# Side-chain substitutions in a minibinder against an actinomycete N-acetyltransferase

The target was an N-acetyltransferase from Actinomycetes: MNTTADPGALAPAREVPDAGGGVARLGVRRARLGALVDAYPAGAHDLELLVEGRPAPTELARTAAEALAADPRCRRIVFAVPEQDLDAIAWAEEAGFRYVVDVEVRAGAFSLMVVEPDWVLAQPHILEDIPLKE

The starting design was a minibinder of 94 residues: GRVYSAEEIEKIMKKVMKEKNIKEEYLGIKLSKLAKIIMLNLEELKKMSDEEIRIISEKIRKKYGISVSSGLFYHAFKLLVRNVIKEIEKIENQ

Structure prediction before any mutation:
Amino acid sequence: MNTTADPGALAPAREVPDAGGGVARLGVRRARLGALVDAYPAGAHDLELLVEGRPAPTELARTAAEALAADPRCRRIVFAVPEQDLDAIAWAEEAGFRYVVDVEVRAGAFSLMVVEPDWVLAQPHILEDIPLKE
Amino acid sequence: GRVYSAEEIEKIMKKVMKEKNIKEEYLGIKLSKLAKIIMLNLEELKKMSDEEIRIISEKIRKKYGISVSSGLFYHAFKLLVRNVIKEIEKIENQ
């Protein structure tokens, strides 16, 4: 039986150890061809990290670094984690992703986490003056 | 609304943290100090949008030297504050 891979996938998913002792799966696809297409203005070369399970942060980081090295035109890899799942946000940050924005898509509410190659400059965040009482 | 002491806020915070799985390490600040900040800013916090909460969380992070990342602290702080406020509103409606 032929099995159709994710139509946006760039390579077969990689199997890696899961933190719980089983097998996790890691893959990347073009962000414009995935579930986030309507959630943010994806660049033509943006990639989306797809994760099944909870692999170690080093596996996420390695997969992201390899994907960026393989596509010099990619400005960012996005990774959607469930909104309010603080453990998932912490896990993605350990892998080098940083939080950008919350989005809502058909599948639910997510926090978008991003990594960018060194040559892409992150936009500075200009904080508005909001009074804080001490 | 009635005025809450920092100690009352801290008790509510601990209840919320347990219920919402907010680990103390994601806040990176002593709970008694955070309770005082929330107590002093409670009425303003009730009115803040998510973006306003994001901005004030960054001010808190910088002022108190919190080592937790801006994204993680923002989410932990927002989840905590929103649910502390919900709990206060529940108490006031009893």

The site included a target helix bearing the nonpolar L86, I89 and A90 and the acidic D87 and E93. Beside it lay strand residues Y99, V100, D102 and S111, and a loop carrying E83 and Q84. The binder covered this surface with helix 4 and two loops, while its helices 2 and 3 initially met the target's C-terminal stretch, L127 to E134.

Structures and outcomes alike were computed, not measured, with each effect judged by how a structure prediction model scored the interface. Every variant was built on the current lead, the best design up to that point.

## Helices 3 and 4 near the target's strands

The substitution E51->K reversed a charge on binder helix 3, where the glutamate had no lasting contact with the target. The variant was superior by the score and became the current lead. K51 did not engage the target either, but the binder's R54 now rested against target Y99, so the benefit may have been indirect.

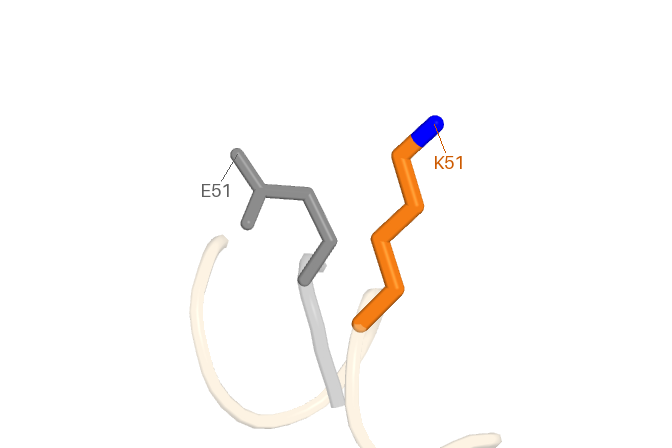
E51->K is shown with the old side chain gray and the new one orange; target residues, blue in the close-ups, are too distant to appear here. Each close-up shows one of several predicted models, with close polar atoms joined by dashes; some don't hold up in repeat predictions, and the text doesn't count them.

On helix 4, G71->F placed a large ring where glycine had only grazed target Y99. Predicted binding became far weaker. F71 lay against target I89, Y99 and M113, but the binder shifted, R54 lost a hydrogen bond to the backbone of target V100, and Y74 left target Y99. Glycine's small size probably let the helix sit close.

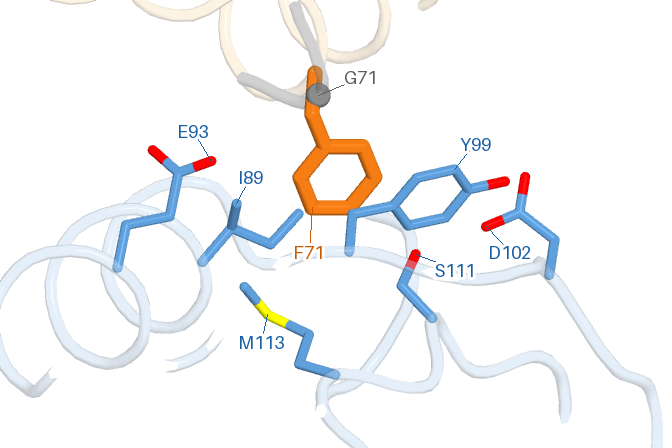
G71->F is shown among target I89, E93, Y99, D102, S111 and M113.

Y74->F removed the hydroxyl from the binder tyrosine that leaned on target Y99. This variant was inferior to the current lead by the score. F74 made only glancing contact with target Y99 and D102, suggesting that the hydroxyl had helped to position the ring.

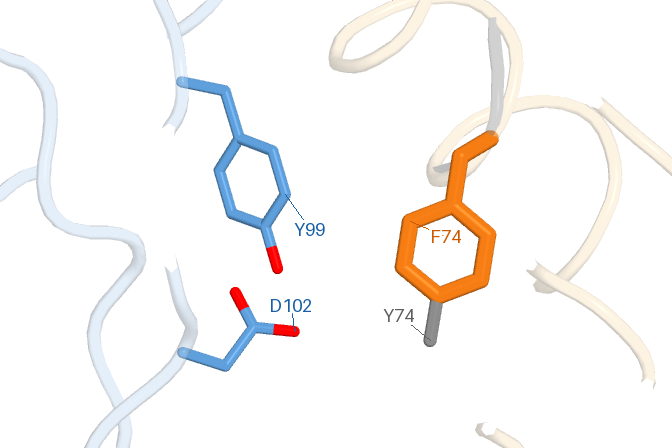
Y74->F is shown beside target Y99 and D102, with the old binder overlaid on the new pose.

## The loop facing target D87

E24->I exchanged a binder loop glutamate, which had no persistent target partner, for a nonpolar residue. Predicted binding was essentially unchanged, and the substitution was not kept. I24 found no partner either, as might be expected of a position outside the interface.

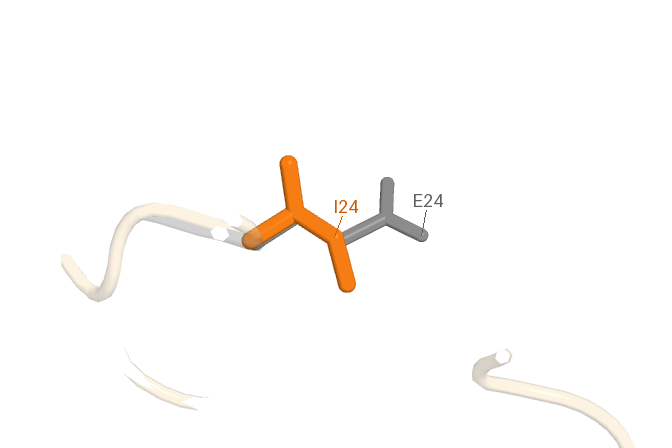
E24->I is shown in an overlay of the two binders, with no target residue near enough to draw.

In the same loop, Y26->A trimmed a tyrosine that covered target L86, D87 and A90 and hydrogen-bonded to D87. By the score, the result was greatly inferior. The binder could no longer be placed reliably on the target. Tyrosine likely mattered because it offered both a broad face for nonpolar residues and a hydroxyl for the acid.

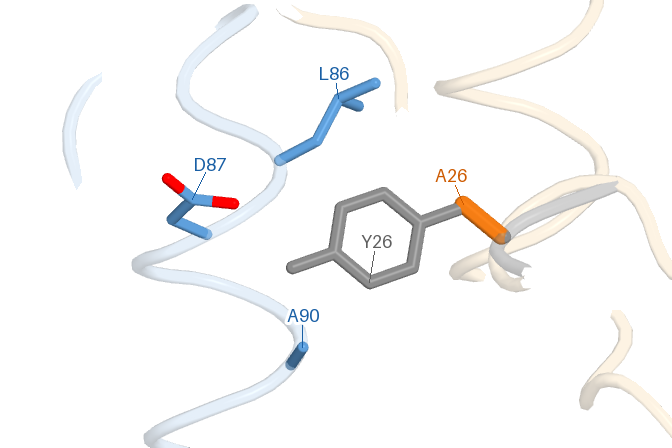
Y26->A is superimposed on the current lead's pose beside target L86, D87 and A90.

## Helix 4 and its neighbors across the site

Y26->M/H75->S/L79->N changed that tyrosine along with two residues of helix 4. H75 had touched target I89 and Y99 and hydrogen-bonded to S111, while L79 had rested on target Q84 and L86. The variant was predicted to bind much more weakly, and no dependable pose emerged. Lost packing was a plausible cause, though the blame could not be divided among the substitutions.

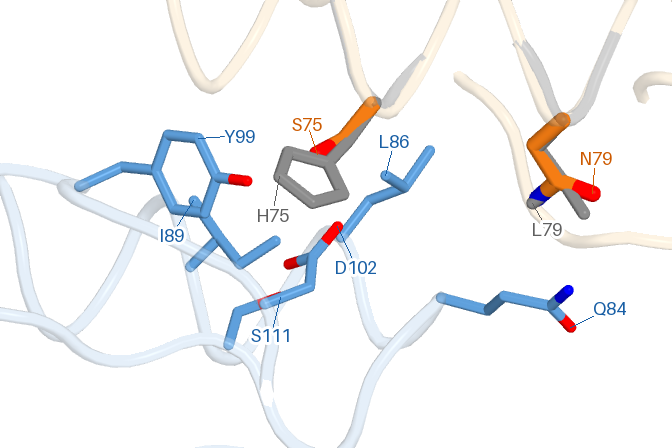
H75->S and L79->N are superimposed on the current lead's pose near target Q84, L86, I89, Y99, D102 and S111.

Y74->M put a flexible chain in place of the ring that contacted target Y99. It proved far inferior by the score. M74 still reached Y99, and binder L40 gained contact with target E134, so the contacts alone did not explain the drop. Together with the phenylalanine result, this suggested that both the ring and the hydroxyl of tyrosine contributed.

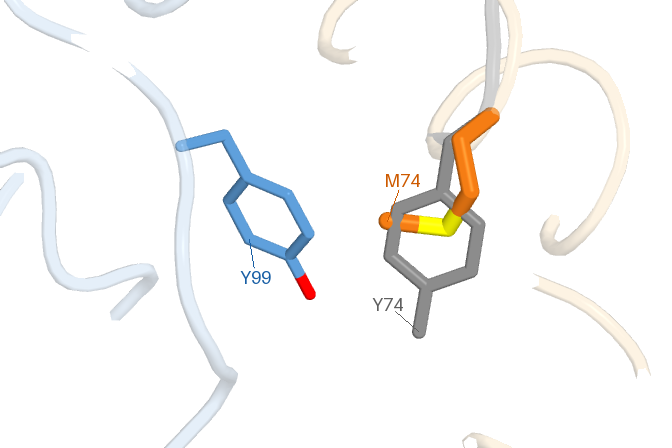
Y74->M is shown beside target Y99, with the old binder overlaid on the new pose.

N21->R/S69->H/Y74->W enlarged three binder residues. N21 had hydrogen-bonded to target D87 and S69 to target E93, while Y74 had lain against target Y99. Much weaker binding was predicted, and the binder's placement was too uncertain to reveal new contacts. Crowding may have been responsible, but no single substitution could be held accountable for the whole loss.

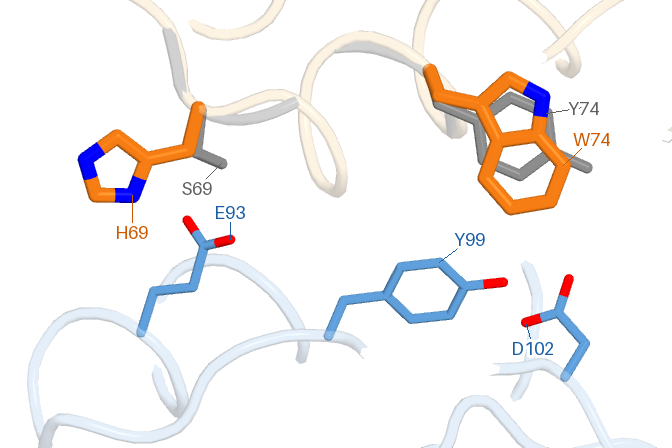
Y74->W and S69->H are superimposed on the current lead's pose near target E93, Y99 and D102.

H75->Y introduced a larger aromatic residue where histidine met target I89, Y99 and S111. The score placed this variant far below the current lead. Y75 nevertheless touched target Q84, L86, I89, Y99 and D102, with hydrogen bonds to D102, S111 and the Q84 backbone. Elsewhere, binder R54 lost its packing against target Y99. The contacts did not readily explain so large a loss, although fitting the bulkier ring may have disturbed its surroundings. A residue can gain contacts while the design as a whole suffers.

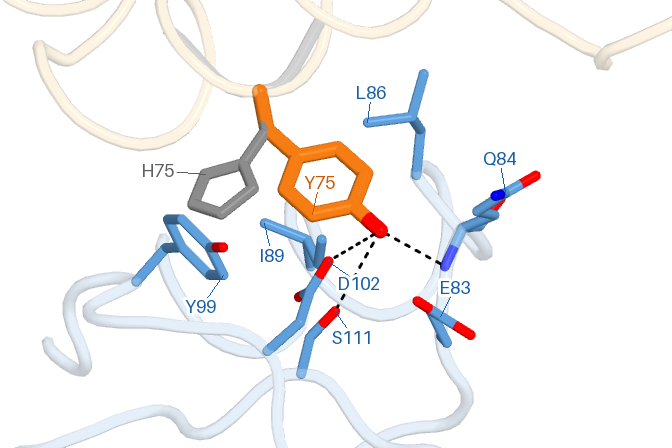
H75->Y is shown in an overlay among target E83, Q84, L86, I89, Y99, D102 and S111.

L72->Y replaced the binder leucine seated on target I89 and A90. Modelled binding weakened sharply, and no trustworthy pose was found. This small nonpolar patch probably suited leucine better than a longer, rigid side chain with a polar tip.

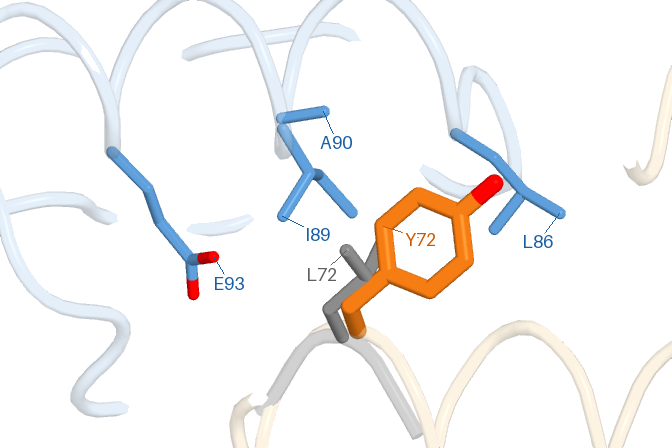
L72->Y is superimposed on the current lead's pose beside target L86, I89, A90 and E93.

## The surface around target Y99 and D102

R54->V shortened the helix 3 arginine that lay on target Y99 and hydrogen-bonded to the V100 backbone. The variant was inferior by the score. V54 merely brushed target L127, and new contacts from binder L40 to target K133 and E134 did not compensate. Arginine seemed to supply both the reach and the hydrogen-bond donor that valine's side chain lacked.

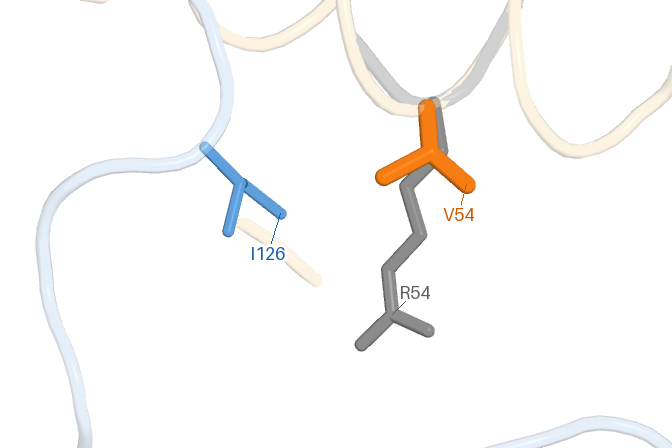
R54->V is shown near target I126, with the old binder overlaid on the new pose.

K78->Y exchanged a helix 4 lysine that formed salt bridges with target E83 and D102 in the current lead. This design was expected to bind far more weakly, and its position on the target was unresolved. Removing a positive charge beside two carboxylates was the likely cost, perhaps compounded by the ring's bulk.

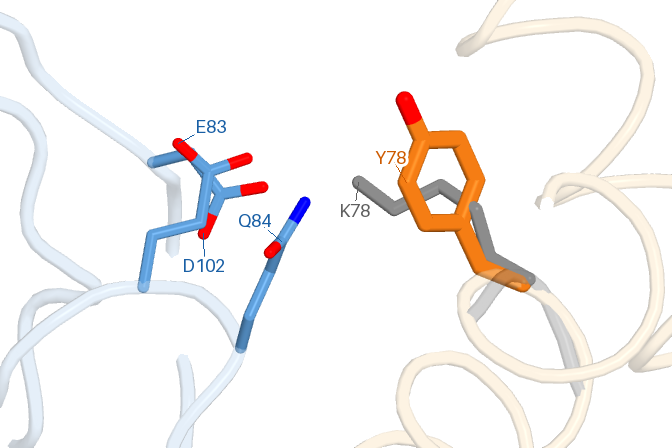
K78->Y is superimposed on the current lead's pose near target E83, Q84 and D102.

S32->N/V68->T/H75->Q altered two binder residues without stable target contacts, in helix 2 and a loop, plus the histidine that touched target I89 and Y99 and bonded to S111. The combination was superior by the score, and all three substitutions passed into the current lead. Q75 kept the packing on I89 and Y99 and hydrogen-bonded to target Y99 and D102 instead of S111, while N32 and T68 stayed out of contact. A flexible amide may have suited these polar partners, but its contribution was not isolated.

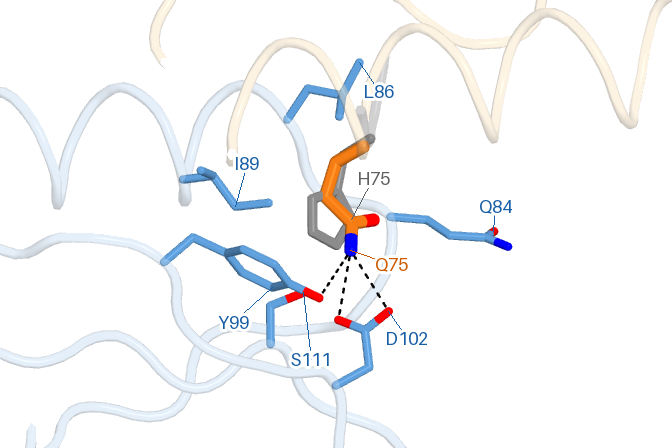
H75->Q is shown among target Q84, L86, I89, Y99, D102 and S111.

Q75->K then placed a positive charge where glutamine had contacted target I89, Y99 and D102. The variant was predicted to bind more tightly and became the current lead. K75 still lay along I89 and Y99, formed salt bridges with target E83 and D102, and hydrogen-bonded to S111 and the E83 backbone. Lysine appeared to match both features of this spot, with a slender hydrocarbon chain for the nonpolar surface and a charged tip for the acids. Tyrosine, for all its contacts, had offered neither slimness nor charge.

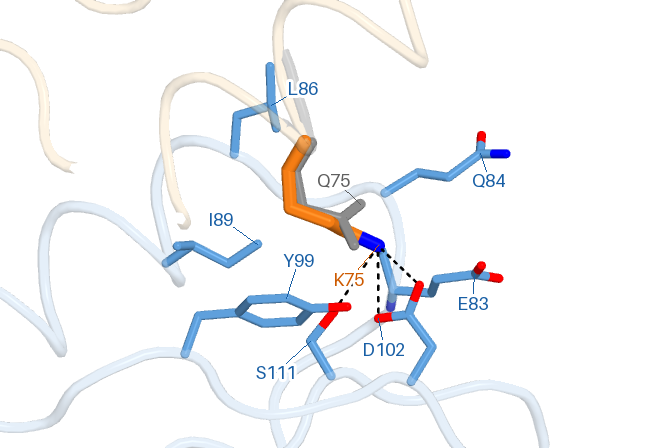
Q75->K is shown among target E83, Q84, L86, I89, Y99, D102 and S111.

## The flanks at target E93 and L86

S69->H, this time alone, replaced the binder loop serine that hydrogen-bonded to target E93. Binding was predicted to be weaker than for the current lead. H69 touched E93 without that bond, and binder L72 gained contact with target L86. The small hydroxyl was apparently worth more than the added packing.

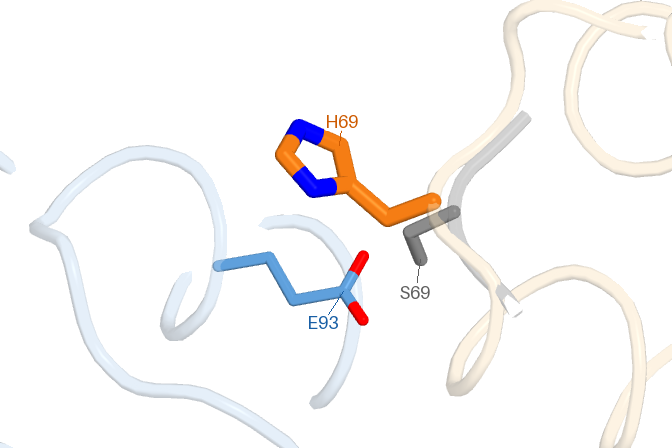
S69->H is shown beside target E93.

L79->V shortened the helix 4 leucine that rested on target Q84 and L86. The variant was far inferior by the score. V79 held no steady contact with the target, probably because it could not span the gap. Valine's lower preference for helices may also have contributed.

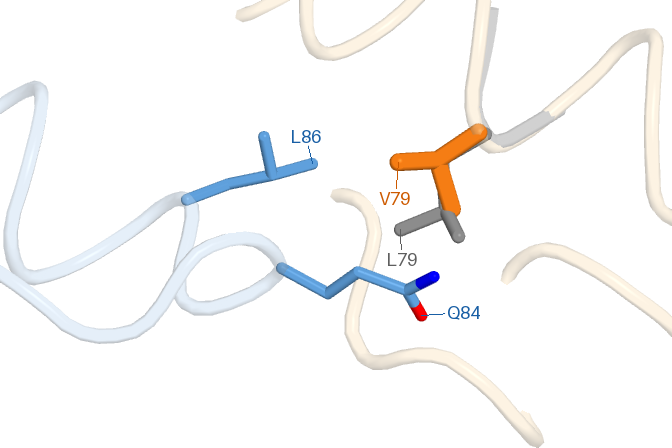
L79->V is shown beside target Q84 and L86.

## The interface as a whole

The best design carried S32->N/E51->K/V68->T/H75->K relative to the start: GRVYSAEEIEKIMKKVMKEKNIKEEYLGIKLNKLAKIIMLNLEELKKMSDKEIRIISEKIRKKYGISTSSGLFYKAFKLLVRNVIKEIEKIENQ

It was far superior to the starting design by the score, and its interface was predicted with confidence. Its steady contacts lay between target E83 and S111 and no longer included the C-terminal stretch.

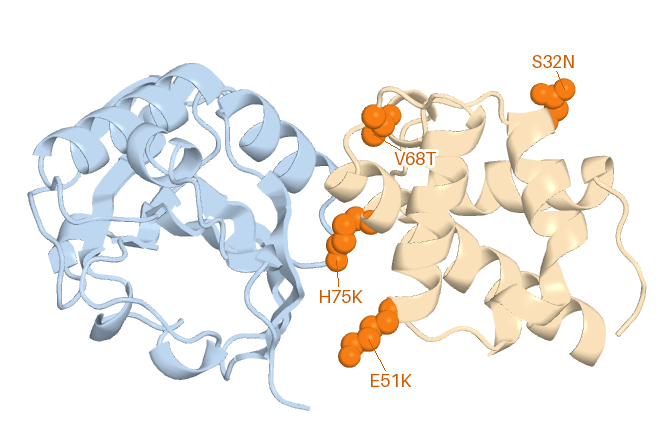
The final complex is shown with the target pale blue, the binder pale orange and the side chains that differ from the start as orange spheres.

Along the target helix, the predictions favored close nonpolar packing bordered by hydrogen bonds. That meant binder Y26 over target L86, D87 and A90, leucines at binder positions 72 and 79, and a small donor at position 69 for target E93. Binder N21 and K23 also engaged target D87, and I22 met target L86, though none of these was varied alone.

Around target Y99, the predictions favored arginine at binder position 54, tyrosine at 74 and glycine at 71. Near the acidic target pair E83 and D102, they favored long, positively charged side chains, namely lysines at binder positions 75 and 78. They disfavored new bulky rings at 69, 71, 72, 75 and 78, shorter side chains at 26, 54 and 79, and the loss of either ring or hydroxyl at 74.